Designing a nanobody against a DUF1905 protein

The target is a bacterial DUF1905 domain-containing protein.

Target sequence: MSQIGVNFKPGDKVIWWKRIPGGDYVYPVAAVVIALTAKRIKIQGDDDGEIVIRFVPPESLQKRESI

Starting nanobody, numbered sequentially along the chain: EVQLQASGGGLVQAGGSLRLSCAASGRTSDILMIAWFRQAPGKEREFVTAIPWIRPITSYTDSVKGRFTISRDNAKNTVYLEMNSLKPEDTAVYYCATGLLSDLPLFRPGRPPDYWGQGTQVTVSS

Predicted complex (target, then binder):
Amino acid sequence: MSQIGVNFKPGDKVIWWKRIPGGDYVYPVAAVVIALTAKRIKIQGDDDGEIVIRFVPPESLQKRESI
Amino acid sequence: EVQLQASGGGLVQAGGSLRLSCAASGRTSDILMIAWFRQAPGKEREFVTAIPWIRPITSYTDSVKGRFTISRDNAKNTVYLEMNSLKPEDTAVYYCATGLLSDLPLFRPGRPPDYWGQGTQVTVSS
């Protein structure tokens, strides 16, 4: 199965597939998992040089490293 | 290394269709997404559309006013661009390109990708 949406833990390096407002596509943001909540995952990402903190659905995340 | 090979270009009448292929080889497990760009004579390369390598996607981008459809066959490590209702202004060299999961900053449609295939010429006559 793909690396999307499963088995995250704090410290995991991830790709956040961010949806673009007004468009129908996603683009990748490099991020790190900070914490898990009941329905969402708290991440800190580098969105084109801007550090952002977001609570995102697990299905929007993909593990970035294969270590 | 990842290698990309674009193919399927040719000469077609306006209103016709072509299907381009982008075959990937090498370290394909590290591919983030495959994008198509095109370059018309005297113009800069422009983004056409893209598809993530492993995410399911039913409508990632719909470029060129709904005339082009991108798809993926991961068993063949190949991405396809189906071009319909072609117009003379679609004449260009078409390139496929990619970024890697391991590279930072990550490739995205708004910036140049790191790895390019050779181009394939599409010529649409009126």
């Amino acid at each position: 199965m793909s690396q999307i949406g499963v088995n995250f833990k704090p410290g995991d390096k991830v790709i956040w597939w961010k949806r673009i407002p007004g468009g129908d596509y996603v683009y990748p943001v490099a991020a790190v998992v900070i914490a898990l909540t009941a329905k969402r995952i708290k991440i800190q990402g580098d969105d084109d040089g801007e550090i952002v903190i977001r609570f995102v659905p697990p299905e929007s995340l993909q593990k970035r490293e294969s270590i | 290394e990842v290698q990309l090979q674009a193919s399927g270009g040719g000469l077609v009448q306006a209103g016709g269709s072509l299907r381009l292929s982008c075959a990937a080889s090498g370290r394909t497990s590290d591919i983030l997404m495959i994008a198509w760009f095109r370059q018309a004579p005297g113009k800069e390369r422009e983004f056409v559309t893209a598809i993530p390598w492993i995410r399911p996607i039913t409508s990632y981008t719909d470029s060129v006013k709904g005339r082009f459809t991108i798809s993926r066959d991961n068993a063949k490590n190949t991405v396809y661009l189906e071009m319909n209702s072609l117009k003379p202004e679609d004449t260009a060299v078409y390139y496929c390109a990619t970024g890697l999961l391991s590279d930072l900053p990550l490739f995205r449609p708004g910036r140049p990708p790191d790895y390019w295939g050779q181009g394939t010429q599409v010529t649409v006559s009126s």

All structures and binding effects here are computed predictions, with no experimental measurement behind them.

1. What happens with lysine in place of the binder's Leu101, tryptophan in place of Phe107 and glutamine in place of Arg108, all in CDR3? Leu101 packs on target Ile15 and Phe107 grazes Pro28, while Arg108 contacts the target's Tyr27 and Pro28 and forms salt bridges with Asp47 and Asp48. Prediction: Binding is reduced, and the starting design stays. No reliable pose emerges, and the three effects cannot be separated.

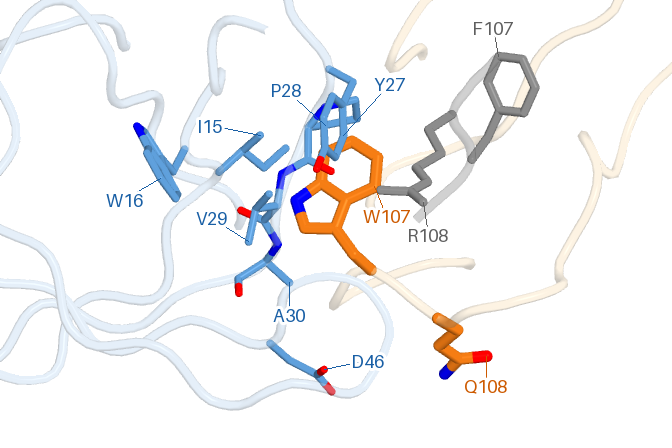
Gln108 and Trp107 laid onto the earlier pose near target Tyr27, Pro28 and Asp46, with old side chains gray, new ones orange and target residues blue. Each close-up shows one of several predicted models, with close polar atoms joined by dashes; the text follows the consensus of the predictions, so the two can differ.

2. What does alanine in place of Pro52 do? This CDR2 proline rests on target Trp17. Prediction: It is expected to enhance affinity and is carried forward. Alanine keeps that contact, binder Ile57 joins it as Arg55 leaves, and Arg55 gains a hydrogen bond to the backbone of target Leu61. A smaller, less constrained residue may let the loop settle around the tryptophan.

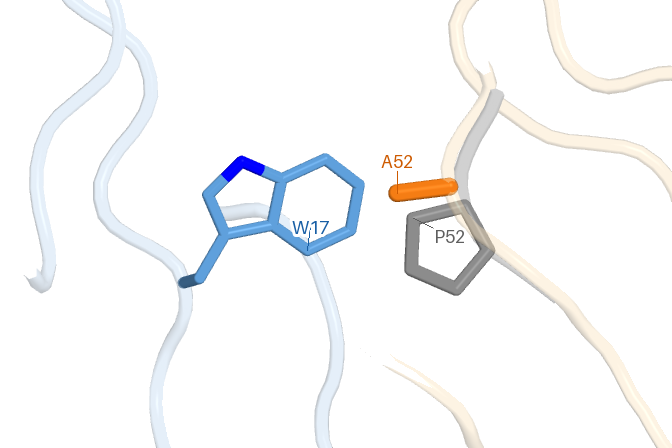
Alanine in place of Pro52, beside target Trp17.

3. How does the binder fare with phenylalanine in place of Arg55 and tryptophan in place of Arg108? Arg55 hydrogen-bonds to the backbone of target Glu59 and Leu61; Arg108 contacts target Tyr27, Asp47 and Asp48. Prediction: The pair is expected to hurt and is dropped. The complex cannot be modelled with confidence. Losing the arginines' polar contacts may contribute.

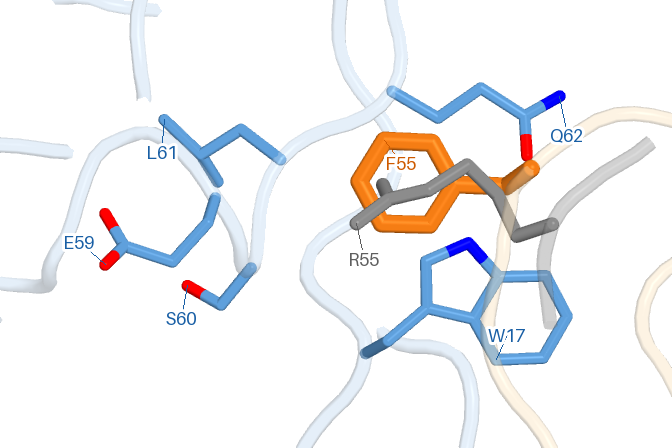
Phenylalanine in place of Arg55, near target Trp17, Glu59 and Leu61.

4. What about leucine in place of Met33? This CDR1 residue lies against target Trp17 and Pro28. Prediction: Leucine is predicted to stabilize the complex and joins the best design so far. It touches the same residues, so any advantage may come from a less flexible hydrophobic side chain fitting against their rings.

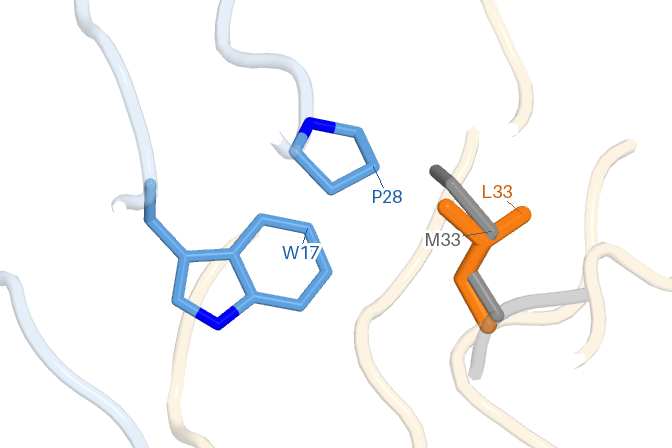
Leucine in place of Met33, beside target Trp17 and Pro28.

5. What follows from glutamate in place of Pro105? This CDR3 proline makes no lasting target contact. Prediction: Affinity is expected to fall, so proline stays. Glutamate packs on target Ala30, but the pose shifts and the binder's Leu32, Leu101 and Leu106 each lose a contact. The rearrangement may cost more than its new contacts return.

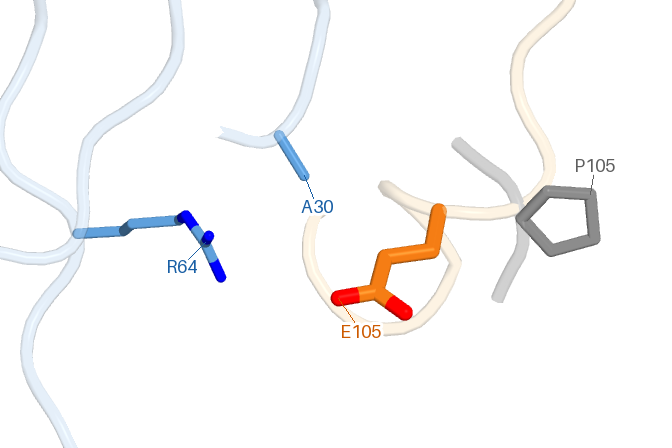
Glutamate in place of Pro105, near target Ala30 and Arg64.

6. What does lysine in place of Leu101 do alone? The leucine's backbone hydrogen-bonds to target Arg64. Prediction: Binding is greatly reduced, and the replacement is discarded. No dependable pose is found. Lysine could make the same backbone bond, so its charge may be the problem, close to the target's hydrophobic Ile15 and Ile67.

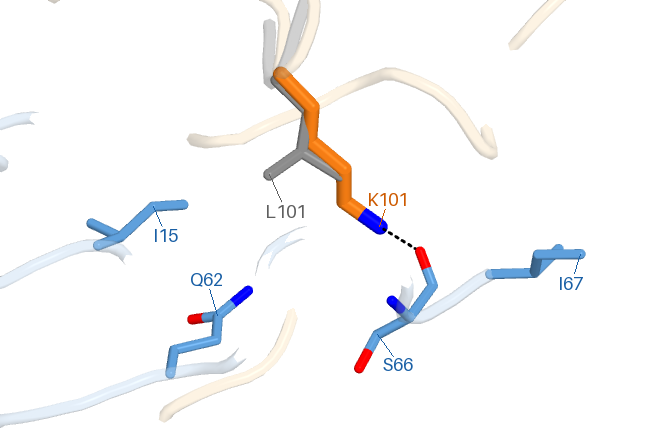
Lysine in place of Leu101, near target Ile15, Gln62 and Ile67.

7. How does arginine in place of Ile54 fare? This CDR2 isoleucine packs against target Gln62. Prediction: It is expected to reduce affinity sharply and is not kept. The pose becomes uncertain. A long, charged side chain may be hard to accommodate with the loops arranged as they are here.

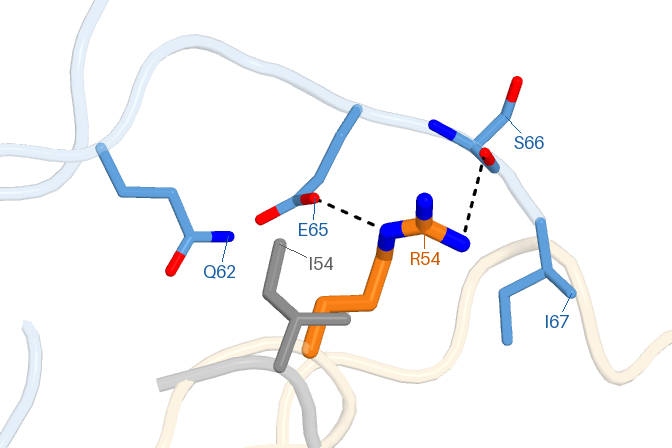
Arginine in place of Ile54, near target Gln62, Glu65 and Ile67.

8. What if arginine in place of Ile54 comes with valine in place of Gly99 and tyrosine in place of Asp114? Ile54 touches target Gln62, while the two CDR3 residues have no stable target contact. Prediction: Binding is improved, and all three are carried forward. Arg54 only brushes Gln62, and Val99 and Tyr114 stay off the target. The pose shifts, bringing binder Leu104 onto target Ile15, Pro28 and Ala30 as Leu106 loses contacts. The CDR3 replacements may reshape their loop, and the contrast with step 7 shows how much context can matter.

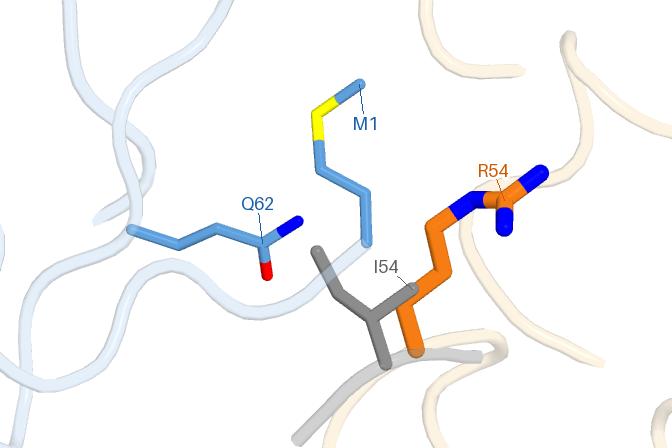
Arginine in place of Ile54, near target Met1 and Gln62.

9. What comes of phenylalanine in place of Leu32, isoleucine in place of Leu33 and valine in place of Pro105? Both leucines pack on target Trp17 and Pro28; Pro105 skims target Ala30 and Asp46. Prediction: The set is predicted to destabilize the complex severely and is dropped. No convincing pose results. The CDR1 contact may be sensitive to shape, though no single replacement can be blamed.

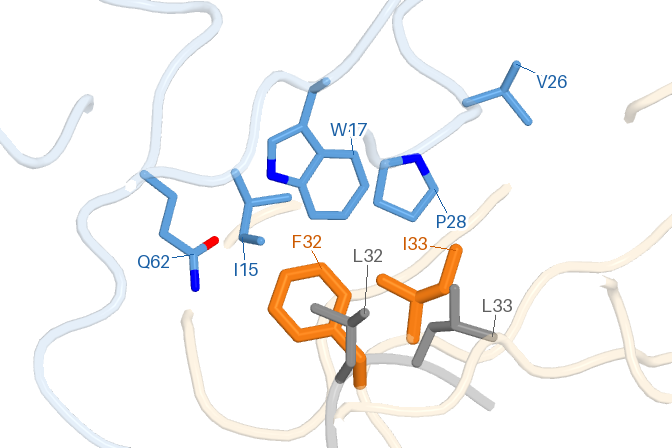
Phe32 and Ile33 in place of the leucines, near target Trp17 and Pro28.

10. What is the effect of arginine in place of Ser102 and asparagine in place of Arg111? Neither CDR3 position holds a steady target contact. Prediction: The variant is superior by the score and becomes the best design so far. Neither new residue engages the target consistently, and binder Leu101 loses its packing on target Ile15. The contacts do not explain the gain.

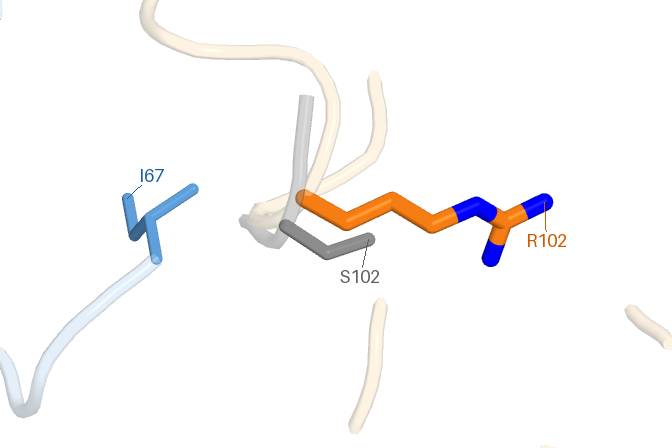
Arginine in place of Ser102, near target Ile67.

11. What happens with glycine in place of Arg55 and aspartate in place of Pro105? Arg55 bonds to the backbone of target Glu59 and Leu61 and packs on Gln62; Pro105 lightly touches target Ala30 and Asp46. Prediction: The pair is expected to hurt considerably and is set aside. Glycine loses arginine's contacts, aspartate only grazes Ala30, and binder Arg108 loses its salt bridge to target Asp46. Both the missing CDR2 anchor and an added acid near Asp46 could contribute.

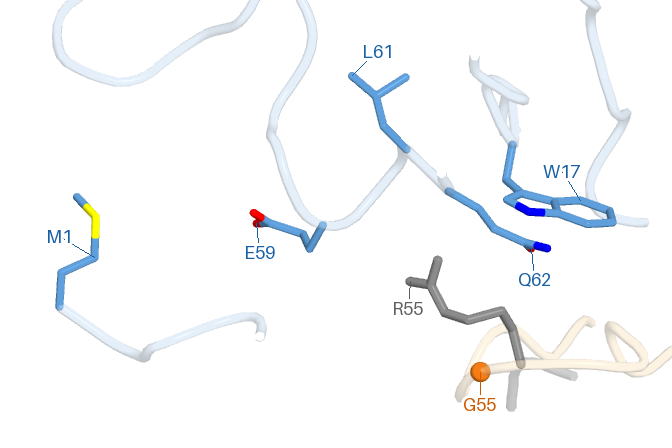
Glycine in place of Arg55, near target Glu59, Leu61 and Gln62.

12. What does tyrosine in place of Arg108 do? The arginine forms a salt bridge with target Asp46 and packs on Asp48. Prediction: Binding is much reduced, so arginine stays. Tyrosine finds no lasting contact, the pose shifts, and binder Leu33 and Ile57 leave target Trp17. A neutral ring probably suits this acidic loop less well, and the disturbance appears to spread across the interface.

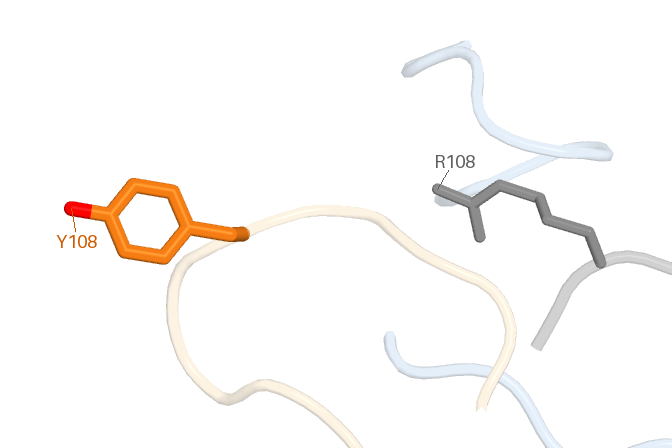
Tyrosine in place of Arg108, with the old binder laid onto the new pose and no target residue close enough to draw.

13. How does the design respond to tryptophan in place of Ser59, tyrosine in place of Leu101 and lysine in place of Pro105? Ser59, in CDR2, packs on target Tyr25 and bonds to the Val26 backbone. Leu101 grazes target Ile15 and Ile67, and Pro105 grazes Ala30 and Asp46. Prediction: The trio is expected to enhance affinity and is carried forward. Trp59 keeps the backbone bond and covers target Asp24, Tyr25 and Val26. Tyr101 packs on target Ile15, Arg64 and Ile67 and bonds to the Glu65 backbone. The broader aromatic contacts may outweigh both the loss of binder Arg108's salt bridge and Lys105's closeness to the like-charged target Arg64.

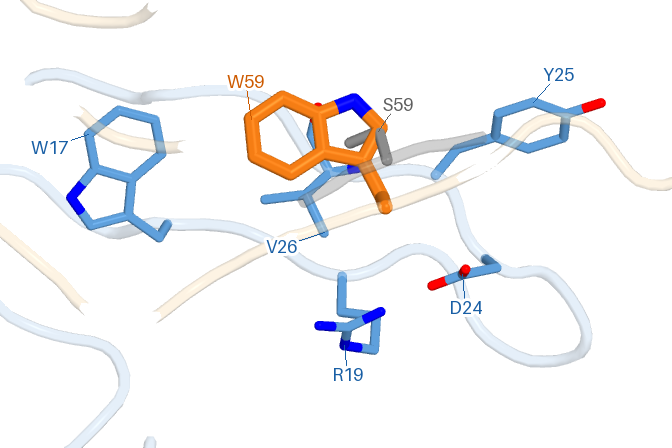
Tryptophan in place of Ser59, beside target Asp24, Tyr25 and Val26.

14. What about methionine in place of Leu33, proline in place of Ala52 and serine in place of Trp59, all starting residues? Leu33 and Ala52 touch target Trp17, Leu33 also touches Pro28, and Trp59 spans target Asp24 to Val26. Prediction: This variant is inferior by the score and is not adopted. Met33 and Pro52 keep their contacts, but Ser59 holds none, and binder Tyr60 loses its backbone bond to target Asp24. The missing tryptophan is a plausible cause, although steps 2 and 4 suggest the other reversals matter too.

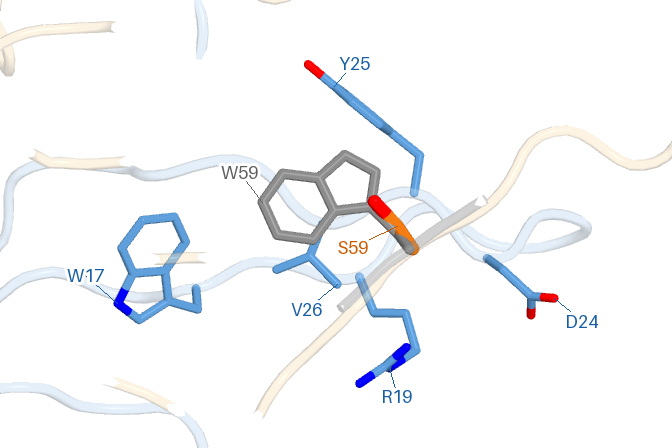
Serine in place of Trp59, near target Asp24, Tyr25 and Val26.

15. What results from phenylalanine in place of Leu32 and tryptophan in place of both Phe107 and Pro109? Leu32 sits on target Trp17 and Pro28, Phe107 on Tyr27 and Pro28, and Pro109 on Tyr27 and Asp48. Prediction: The set is predicted to destabilize the complex greatly and is discarded. No trustworthy pose remains. Three larger side chains may overcrowd the surface around target Tyr27 and Pro28.

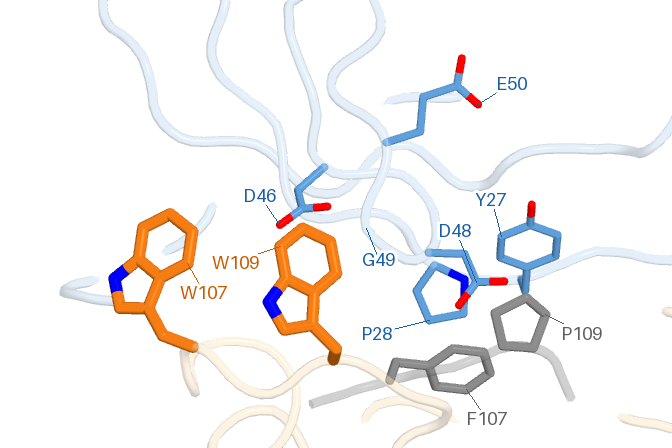
Trp107 and Trp109 laid onto the earlier pose, near target Tyr27, Pro28 and Asp48.

16. What follows from lysine in place of Arg55, tyrosine in place of Leu104 and isoleucine in place of Phe107? Arg55 contacts target Glu59 and Gln62; Leu104 packs on target Ile15, Pro28, Ala30 and Arg64; Phe107 lies on Tyr27 and Pro28. Prediction: Binding is strongly reduced, and none is kept. Lysine preserves arginine's contacts, but Tyr104 loses target Pro28, Ile107 loses Tyr27, and binder Tyr101 leaves target Ile15. Poorer CDR3 packing seems the likelier cause.

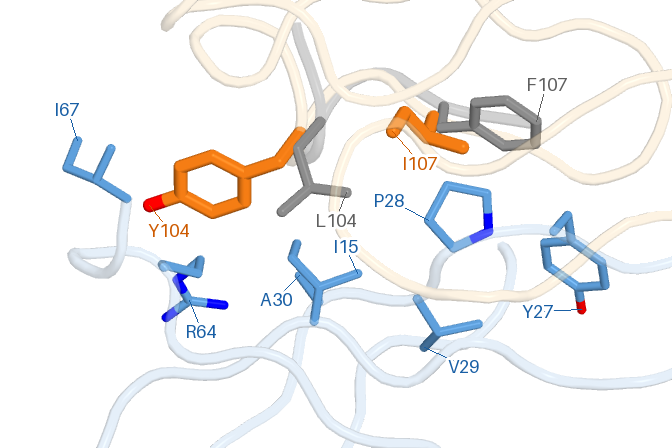
Tyr104 and Ile107 in place of leucine and phenylalanine, near target Ile15, Tyr27 and Pro28.

17. What happens with tyrosine in place of Arg55, aspartate in place of Trp59 and isoleucine in place of Phe107? The old residues contact, respectively, target Glu59 and Gln62, Asp24 to Val26, and Tyr27 and Pro28. Prediction: Affinity is expected to drop steeply, so the best design so far stands. Tyr55 adds contacts with target Trp17 and Leu61, and Asp59 forms a salt bridge with target Arg19. However, Asp59 misses target Asp24 and Ile107 misses Pro28. The new contacts may not repay the lost aromatic packing.

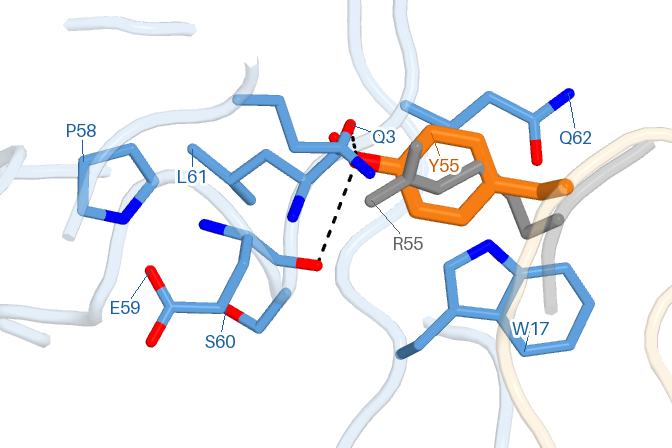
Tyrosine in place of Arg55, near target Trp17, Glu59, Leu61 and Gln62.

18. What comes of arginine in place of Leu33, leucine in place of Tyr101 and glycine in place of Arg102? Leu33 packs on target Trp17 and Pro28, Tyr101 contacts target Ile15, Arg64, Glu65 and Ile67, and Arg102 brushes Ile67. Prediction: The set is expected to hurt badly and is dropped. The binder cannot be placed with confidence. A charge on the hydrophobic patch and the loss of tyrosine's contacts are both plausible causes.

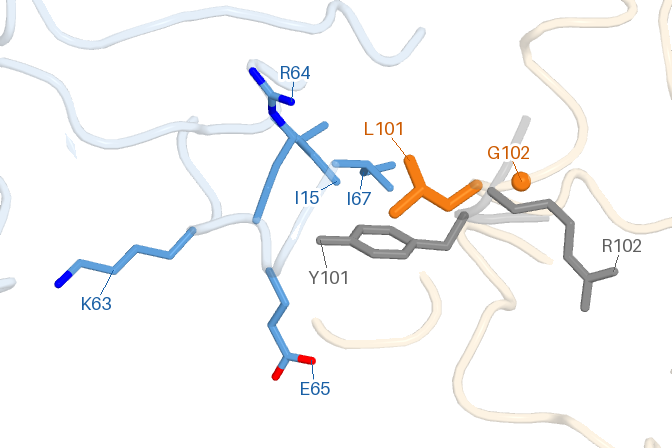
Leu101 and Gly102 laid onto the earlier pose, near target Ile15, Arg64, Glu65 and Ile67.

The best design overall comes from step 13 and carries the replacements of steps 2, 4, 8, 10 and 13. Its predicted binding is greatly improved over the start, with a confidently modelled interface.

Final sequence: EVQLQASGGGLVQAGGSLRLSCAASGRTSDILLIAWFRQAPGKEREFVTAIAWRRPITWYTDSVKGRFTISRDNAKNTVYLEMNSLKPEDTAVYYCATVLYRDLKLFRPGNPPYYWGQGTQVTVSS

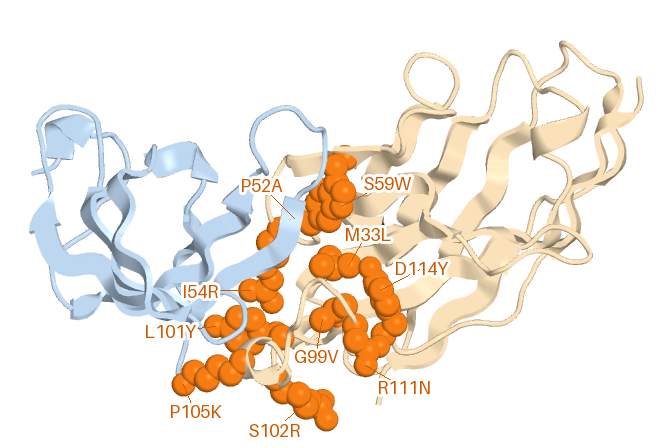
The whole final complex, with the target pale blue, the binder pale orange and side chains that differ from the start as orange spheres.

For this target, the predictions favor compact hydrophobic side chains on Trp17 and Pro28, supplied by the binder's Leu32, Leu33, Ala52 and Ile57. In CDR3, they favor Leu104 across target Ile15, Pro28 and Ala30, with Phe107 and Pro109 against target Tyr27. Large aromatics appear to suit the edges: binder Trp59 along target Asp24 to Val26, and binder Tyr101 among target Ile15, Arg64 and Ile67. Both also hydrogen-bond to the target backbone, as does binder Arg55 at target Glu59. The two aromatics arrived together, so their separate worth is unknown.

The predictions disfavor lysine at binder position 101, glutamate at 105 and tyrosine at 108, where arginine is worth keeping even though its salt bridge does not persist. Arginine at 54 fares well only alongside Val99 and Tyr114. With less certainty, since these replacements came in groups, the predictions argue against extra bulk at 32, 107 and 109, a charge at 33, isoleucine at 107 and removing the side chain at 55.